# Changing a minibinder against chicken Wnt-1

Target, Wnt-1 from Gallus gallus: VNNSGRWWGIINVASSTNLLTDSGSVQLVLEPGLQLLSRKQRRLIRQNPGILHSVSAGLQSAVRECQWQFRNRRWNCPTSQGPNIFGKIVNRGCRETAFIFAITSAGVTHSVARSCSEGSIESCTCDYRRRGPGGPDWHWGGCSDNIDFGRLFGREFVDSSEKGRDLRFLMNLHNNEAGRMTVFSEMRQECKCHGMSGSCTVRTCWMRLPTFRAVGDVLKDRFDGASRVIYGNKGSNRASRVELHHLEPENPAHKPPSPHDLVYFEKSPNFCTYSGKMGTAGTAGRACNSSSPGLDGCELLCCGRGFRTRTQRVTERCNCTFHWCCHVSCLNCTNTQVLHECL

Starting minibinder: MYLPFLIEMEDRDGNEYDGAVQIYLDENDVFSPSMTVDVFIFDEDDEELAELGNSEGERHPDLDFRVEVLSDDRLRIELVYRGETYEAVFEL

Predicted starting complex, target first:
């Protein structure tokens, strides 16, 4: 029994596994965490010893990146300790939902691909398919990150819970793929020179995953440019699987979304005020910049409700002096900070 | 709001099915007796075996379901597929 996105809650179970961690065996005996996974997901975990840790680590990276990218927005990617870590917004089809699906899919793909190169997963290794001369003064070697395994596992694992015949199903699958494609498209070639005198006479190169920050930056740009979509030519036909693959832009004058674009079908809820029904935390209590006209500014962030100003004293080490013979001496400096918080 | 839920099914012979339950909520985004519920049965290869909804009096020879609203945020669905009964409770 699963709600969409409930499986992401394994990050809370993985956090509780600090009692015991062996090469993935602890992950296999964690009955509560396995109940968050679908039957197909559990099968994939059993077939790939060690991979559950990588999936959990990828989701943790996605959460941190989501919170970073939205730190100055009214919706700042809030999470909870329960199994529904992103809350009710994942049950909507808004732009924020699109980002969550893309960044989590990217996180799993990225982490699994990296774990193959690190040897953490028994069923995959570095990508050794690139071999031999690459150019006049360099050749393929080292350990390329295994993006093909990461993308394949990511598709099978992440998409397995998205079953149905509705627009939400199509949107979630599309955004999951956009996340995976971003990891792939941002890969870079990395090289190492051989030589003692600083001469780079022979280079060995391999393909390296992007930083996850780079992935987040690209997906945030896609969030800013996301396309609102509708069903294309929906009939009353009840049995055709082909009809579930048609997404069209809401404005027919717009180009169809590319596979890299994020898509959504409904407007975002009002993030200004708390609503248990809508799953919004509101902006009350958020720190804001009273001198900024931008999104982090108190006028916009607090939605015109105003803000409270308070002062606090902060003590930190300052005026550190390095004495070359192995001594560092610092003073304690006290500064008064002015803080503005939304009402 | 349109919510998908999943009931994992296994019959006495070990055949695995997925019961996809799709619920359209009204403007209040709560479970209600008047909500639209559609049920789809998929096999292990994600091929659709059956479909039934509550909106038009449709019938299927192998599939039936019942819905009980427990509260504005909790719902019970009972599925009967090929003579075997499956039940789950869903929460918003």
């Amino acid at each position: 029994v699963n709600n969409s996105g409930r499986w992401w809650g394994i990050i809370n179970v993985a956090s509780s596994t600090n009692l015991l961690t062996d090469s993935g065996s602890v992950q296999l005996v964690l009955e509560p965490g396995l109940q968050l996974l679908s039957r197909k997901q559990r099968r994939l975990i059993r077939q790939n010893p060690g991979i559950l840790h990588s999936v959990s680590a990828g989701l943790q990276s996605a959460v941190r990146e989501c919170q970073w990218q939205f730190r100055n927005r009214r919706w700042n990617c809030p999470t909870s300790q329960g199994p529904n870590i992103f809350g009710k917004i994942v049950n909507r089809g808004c732009r924020e939902t699109a980002f969550i699906f893309a960044i989590t899919s990217a996180g799993v793909t990225h982490s699994v691909a990296r774990s193959c190169s690190e040897g953490s997963i028994e069923s995959c290794t570095c990508d050794y398919r690139r071999r031999g001369p690459g150019g006049p003064d360099w050749h393929w070697g080292g350990c390329s990150d295994n993006i093909d395994f990461g993308r394949l596992f990511g598709r099978e694992f992440v998409d397995s819970s998205e079953k149905g015949r509705d627009l939400r199903f199509l949107m979630n699958l599309h955004n999951n793929e956009a996340g995976r494609m971003t990891v792939f498209s941002e890969m870079r070639q990395e090289c190492k020179c051989h030589g003692m005198s600083g001469s780079c006479t022979v280079r060995t190169c391999w393909m390296r995953l992007p930083t996850f920050r780079a992935v987040g930056d690209v997906l945030k740009d896609r969030f800013d440019g996301a396309s609102r979509v509708i069903y294309g030519n929906k009939g009353s036909n009840r049995a055709s699987r082909v009809e579930l693959h048609h997404l069209e832009p809401e404005n027919p004058a717009h180009k169809p979304p590319s596979p890299h674009d994020l898509v959504y079908f409904e407007k975002s809820p009002n993030f200004c005020t708390y609503s248990g029904k809508m799953g919004t935390a509101g902006t009350a209590g958020r720190a804001c910049n009273s001198s900024s006209p931008g999104l982090d500014g108190c006028e916009l962030l607090c939605c015109g409700r105003g803000f409270r100003t308070r002062t606090q004293r902060v003590t930190e080490r300052c005026n550190c002096t390095f004495h070359w013979c192995c001594h560092v001496s610092c003073l304690n400096c006290t500064n008064t900070q002015v803080l503005h918080e939304c009402l | 709001m349109y919510l998908p839920f999943l009931i994992e099914m296994e019959d006495r012979d070990g055949n695995e099915y997925d019961g996809a339950v799709q619920i359209y909520l009204d403007e209040n985004d709560v479970f209600s007796p008047s909500m639209t519920v559609d049920v789809f049965i998929f096999d292990e290869d994600d091929e659709e075996l059956a479909e039934l909804g509550n909106s038009e009096g449709e019938r299927h020879p192998d599939l039936d379901f019942r819905v009980e609203v427990l509260s504005d945020d909790r719902l019970r669905i009972e599925l009967v597929y090929r003579g075997e009964t499956y039940e789950a409770v869903f929460e918003l």

All structures and binding outcomes here were computed, and none was measured in an experiment.

## Leu6→Phe and Asp46→Phe

This pair was predicted to bind far worse than the start, which remained the working design. Leu6 had shared a backbone hydrogen bond with target Asn2, and Asp46 a salt bridge with target Lys163. The variant had no reliable pose. Phenylalanine cannot form that bridge, though either change could have been responsible.

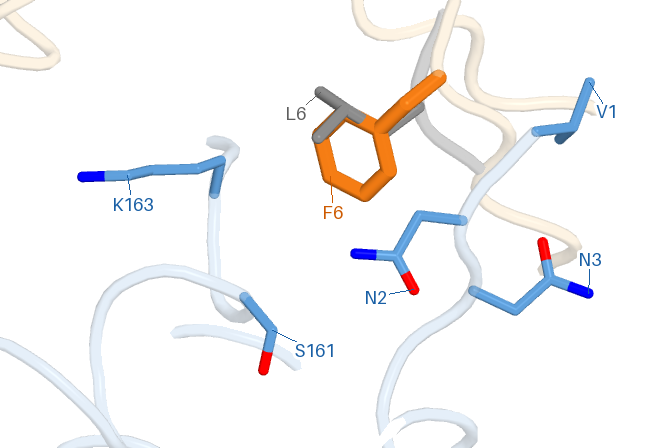
Leu6→Phe near target Asn2 and Asn3, with the old side chain gray, the new one orange and target residues blue. Each close-up shows one of several predicted models, with close polar atoms joined by dashes; a bond that most other predictions lack is treated as absent in the text.

## Gln22→Phe

Computed binding fell sharply with Gln22→Phe, and it was dropped. Gln22 had only grazed the target loop from Lys163 to Asp166, yet the variant could not be placed confidently. A bulky nonpolar ring may fit poorly beside that charged loop.

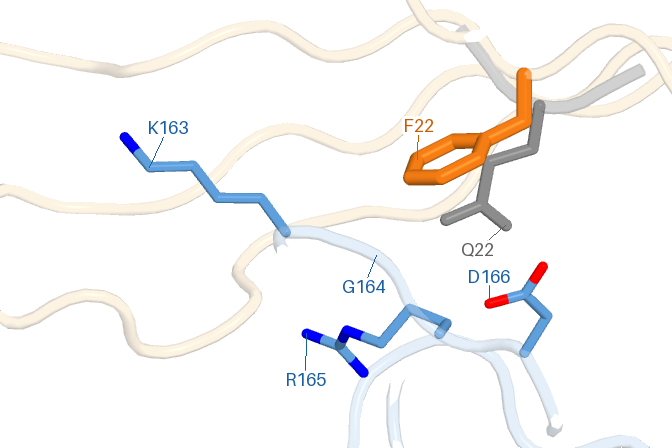
Gln22→Phe, overlaid on the earlier pose, beside target Lys163 to Asp166.

## Pro4→Gln and Phe5→Thr

Together, these changes improved predicted binding and were kept. In the binder's first strand, Pro4 had rested against target Arg168 and Phe5 against target Asn3. Now Gln4 and Thr5 hydrogen-bonded to the target backbone at Ser161 and Asn2, respectively. Binder Tyr2 also gained a backbone hydrogen bond with target Asn91. Polar side chains probably suited this exposed backbone, but neither change was tested alone.

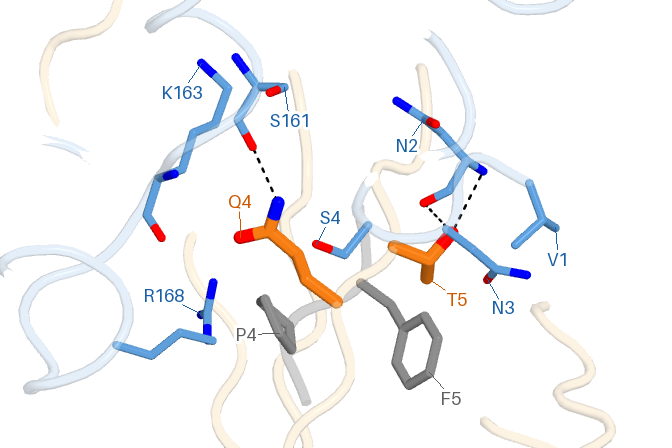
Pro4→Gln and Phe5→Thr with target Asn2, Asn3, Ser161 and Arg168.

## Gln22→Lys and Phe42→Ser

By the model, this variant was far more likely to bind, and it became the working design. On the second strand, Lys22 kept glutamine's hydrogen bond to the backbone of target Lys163 and added packing and a salt bridge with target Asp166. Binder Tyr24 gained a hydrogen bond to that same aspartate, while Ser42 gave up most of phenylalanine's contact with Lys163. The new charge pair is an appealing explanation, although the serine may have contributed.

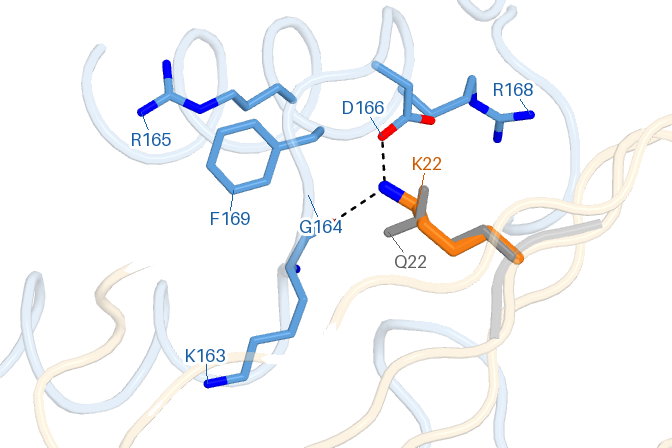
Gln22→Lys with target Lys163 and Asp166.

## Phe40→Ala and Glu51→Asn

Predicted binding was much worse with these two, so both were discarded. Ala40 lost the ring's packing against target Gly164, and Asn51 replaced a salt bridge to target Arg238 with a hydrogen bond and packing. The binder also shifted, breaking the Tyr2 backbone bond to target Asn91, so the damage may have spread beyond the changed sites.

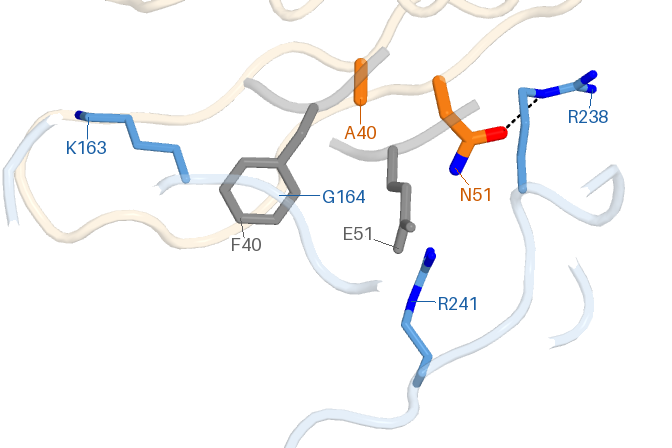
Phe40→Ala and Glu51→Asn with target Gly164 and Arg238.

## Tyr2→Ile and Glu58→Leu

The model made this pair far less likely to bind, leaving the working design unchanged. Tyr2 had lain against target Arg168, and Glu58, in a binder loop, had formed a salt bridge with target Arg238. No dependable pose emerged. Aromatic rings and carboxylates both suit arginine, and aliphatic replacements may have served it poorly.

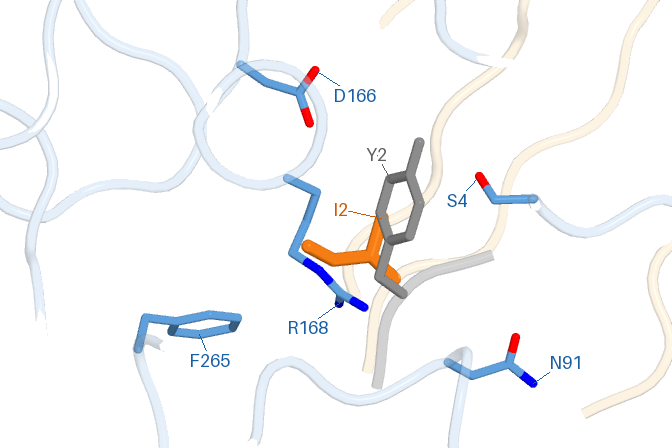
Tyr2→Ile, overlaid on the earlier pose, near target Asn91 and Arg168.

## Leu3→Tyr

Computed binding went up with Leu3→Tyr, which was carried forward. Both side chains packed against target Asn91, so the gain may have come through their neighbours. Binder Met1 now also reached target Lys88 and Arg92, and the Tyr2 backbone gained a further hydrogen bond to Asn91, although some contacts elsewhere were lost.

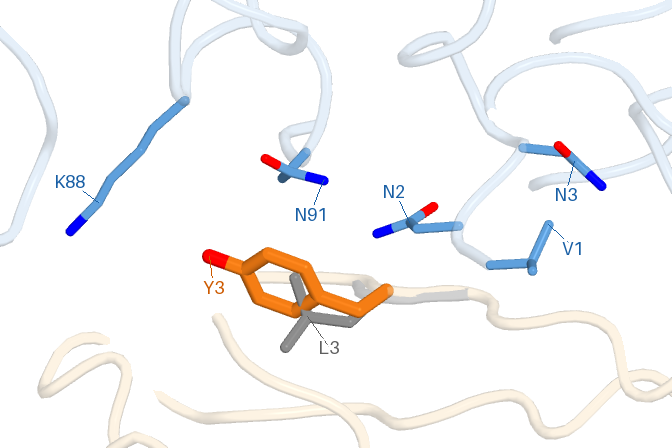
Leu3→Tyr with target Lys88 and Asn91.

## Glu27→Lys

This charge reversal was predicted to bind worse and was not kept. In a binder loop, Glu27 had only brushed target Met278, and Lys27 only brushed target Lys277. Nearby, however, binder Asp29 lost its salt bridge to target Lys88. Positive charge may be unwelcome beside this basic patch.

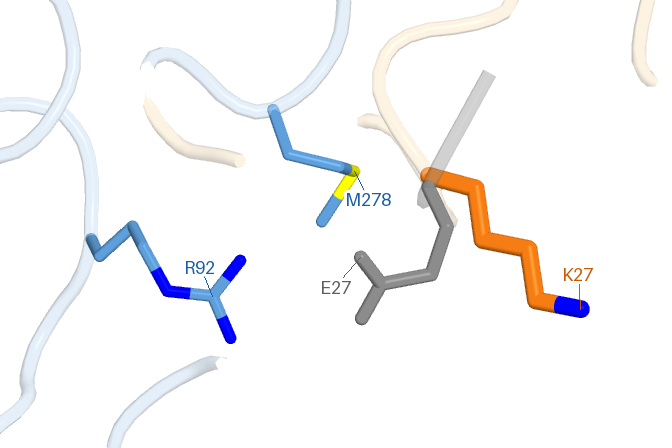
Glu27→Lys near target Arg92 and Met278.

## Asp29→Glu and Glu91→Asp

These conservative changes lowered computed binding and were set aside. The longer Glu29 lay against target Lys277 instead of bridging to target Lys88. Binder position 91 merely traded a faint contact with target Arg6 for one with Ser4. The lost bridge seems the likelier cause, suggesting that reach mattered as well as charge.

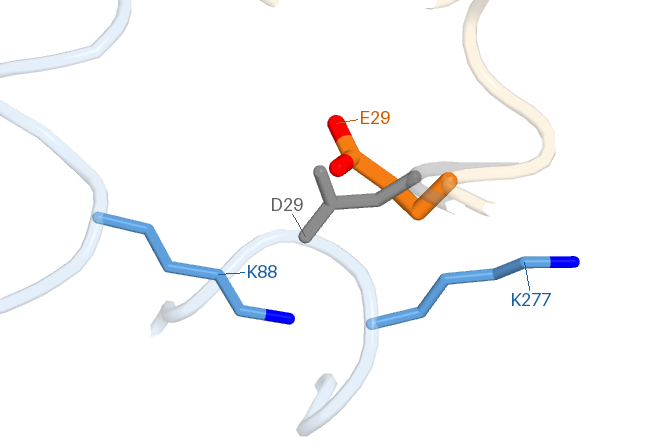
Asp29→Glu with target Lys88 and Lys277.

## Tyr24→Val and Asp46→Tyr

A steep fall in predicted binding ruled out this variant. Tyr24 had hydrogen-bonded to target Asp166, while Asp46 had paired with target Lys163 and bonded through its backbone to target Arg165. The new pose was too uncertain to interpret, but valine lacks the hydroxyl and tyrosine the charge those side-chain contacts would need.

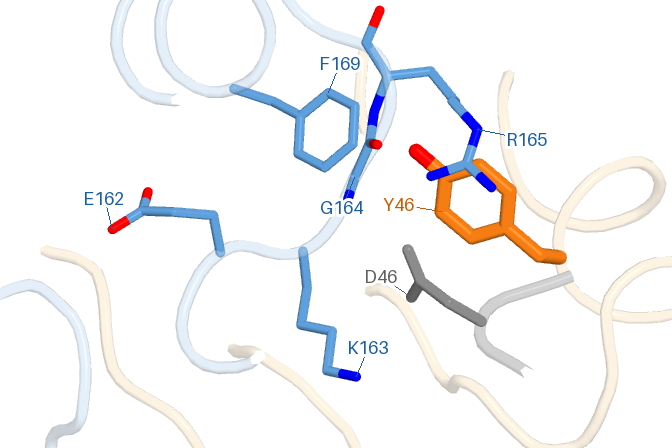
Asp46→Tyr, overlaid on the earlier pose, near target Lys163 and Arg165.

## Asp18→Asn

With Asp18→Asn the binder was less likely to bind, by the model, so aspartate stayed. Asn18 still packed against target Lys163 but could not form the salt bridge. Because the two side chains are nearly the same size, the comparison points to charge as the useful feature.

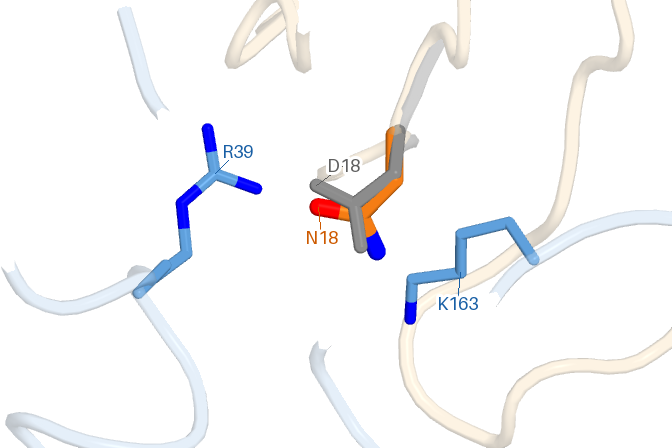
Asp18→Asn with target Arg39 and Lys163.

## Tyr3→His and Glu16→Gln

Computed binding went down for this pair, and neither was retained. His3 lay against target Asn91 as tyrosine had. Gln16 still touched target Arg39 but lost glutamate's salt bridges to Arg39 and Arg43 on the target helix. Neutralising that acid plausibly hurt, though a cost from histidine cannot be excluded.

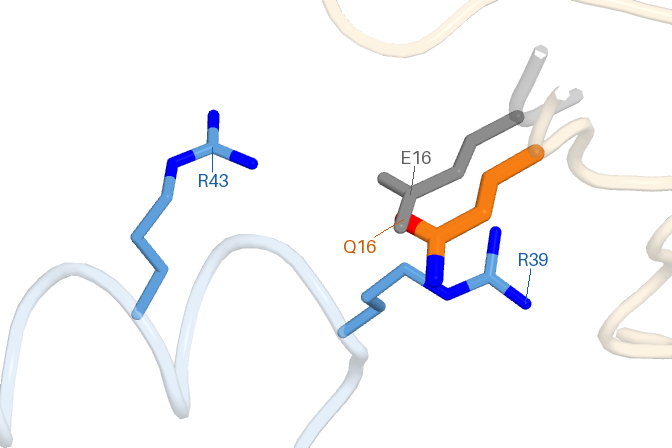
Glu16→Gln with target Arg39 and Arg43.

## Glu8→Gln and Asp46→Ser

This variant was predicted to bind far worse and was rejected. Glu8 had formed salt bridges with target Arg39 and Arg42, and Asp46 with target Lys163. The model found no convincing placement afterwards, perhaps because two separate basic patches each lost an acidic partner.

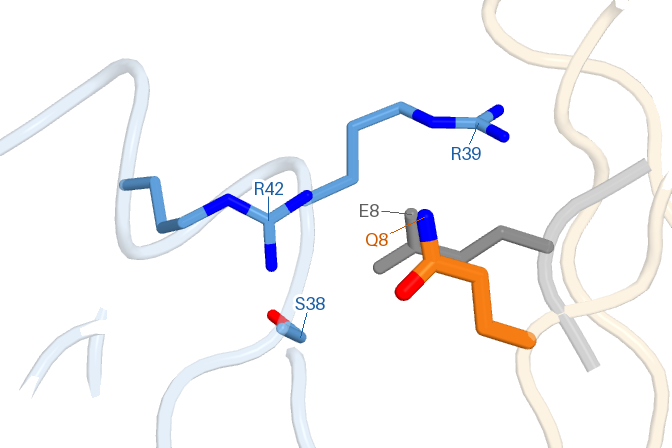
Glu8→Gln, overlaid on the earlier pose, near target Arg39 and Arg42.

## Tyr2→Asp and Asp18→Gly

Binding became much less likely in the model, and the working design stood. The changes removed the ring that had rested on target Arg168 and the acid paired with target Lys163. Glycine can also destabilise a strand, but without a trustworthy pose these explanations remained tentative.

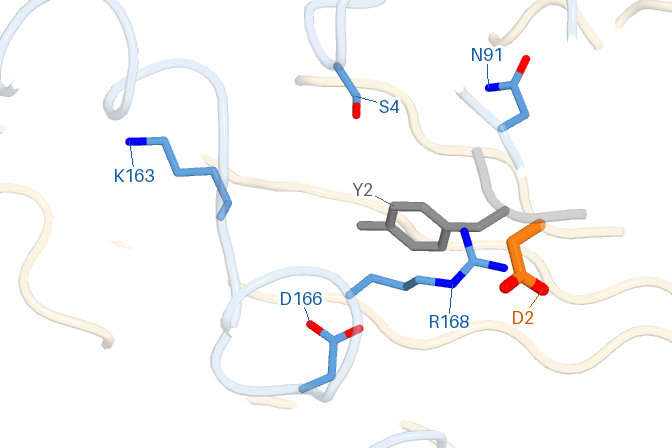
Tyr2→Asp, overlaid on the earlier pose, near target Asn91 and Arg168.

## Tyr24→Ser and Glu47→Lys

These changes sent computed binding far down and were dropped. Ser24, probably too short to reach, lost tyrosine's hydrogen bond to target Asp166. Glu47 had only skimmed target Arg165, and Lys47 made no consistent contact. The lost bond, repulsion from that arginine, or both could explain the result.

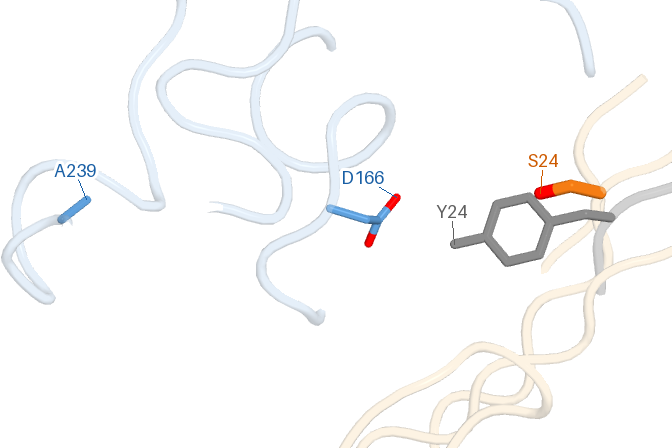
Tyr24→Ser with target Asp166 and Ala239.

## Met1→Glu

On its own, Met1→Glu made predicted binding far worse, so methionine remained. Met1 had packed against target Lys88, Asn91 and Arg92, whereas Glu1 engaged only Asn91, through packing and a hydrogen bond. Binder Tyr2 and Gln4 lost hydrogen bonds too. Despite the basic neighbours, a flexible nonpolar chain apparently served better here than an acid.

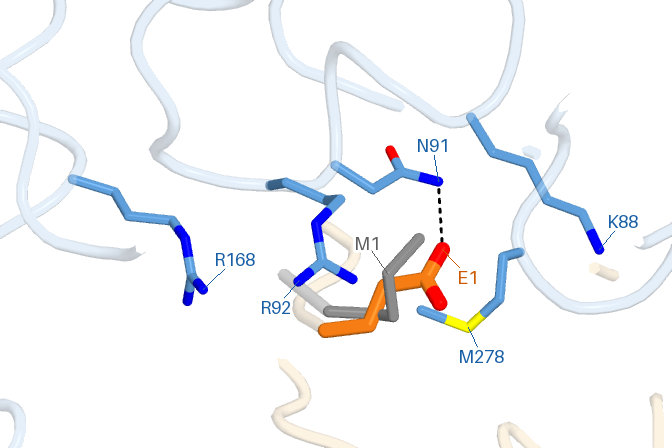
Met1→Glu with target Lys88, Asn91 and Arg92.

## Glu27→His

The histidine variant was predicted to bind worse and was not adopted. Like glutamate, His27 made only glancing contact, here with target Lys277 and Met278, so its direct contacts explained little. As with Lys27, binder Asp29 lost its bridge to target Lys88. Since histidine is mostly neutral, losing the acid may explain both results better than gaining a positive charge.

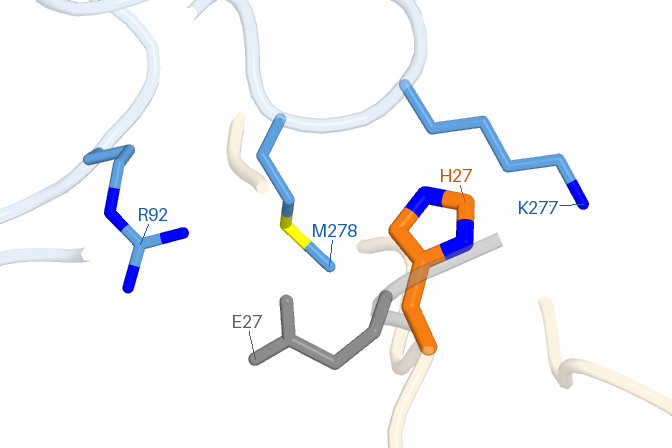
Glu27→His near target Arg92, Lys277 and Met278.

## The resulting design and what Wnt-1 wants

The best design carried Leu3→Tyr, Pro4→Gln, Phe5→Thr, Gln22→Lys and Phe42→Ser. It was predicted to bind far better than the start, with a confidently modelled interface.

Final sequence: MYYQTLIEMEDRDGNEYDGAVKIYLDENDVFSPSMTVDVFISDEDDEELAELGNSEGERHPDLDFRVEVLSDDRLRIELVYRGETYEAVFEL

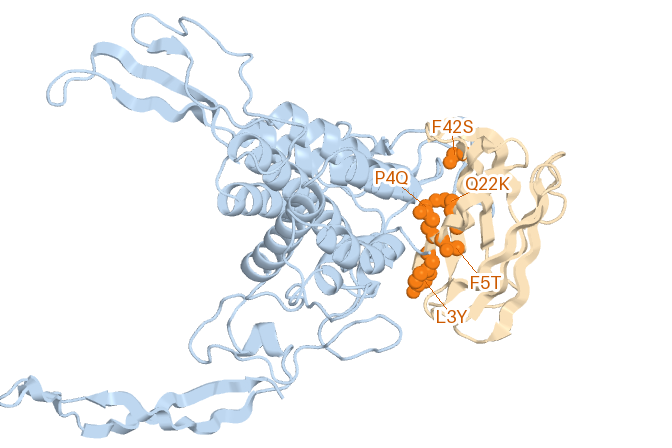
The final complex, with Wnt-1 pale blue, the binder pale orange and side chains that differ from the start as orange spheres.

The predictions favored acids facing the target's basic residues: binder Glu8 and Glu16 at the helix bearing Arg39, Arg42 and Arg43, Asp18 and Asp46 at Lys163, Asp29 at Lys88, and Glu58 at Arg238. Of these acids, only Asp18 was changed alone. The target's acidic Asp166 called for different chemistry, a positive charge and a hydrogen-bond donor, supplied by binder Lys22 and Tyr24.

Along the binder's first strand, the model preferred methionine at position 1 and tyrosines at 2 and 3, packing around target Asn91 and Arg168, followed by polar residues at 4 and 5 that could bond to target backbone. Binder Phe40 added packing against the target's Lys163 to Arg165 loop.

The predictions argued against removing interface acids or even the peripheral Glu27, against a bulky ring at binder position 22 and, on evidence from paired changes, against shrinking Tyr2, Tyr24 or Phe40. They also disfavored an acid in place of Met1, where packing appeared to matter more than complementary charge.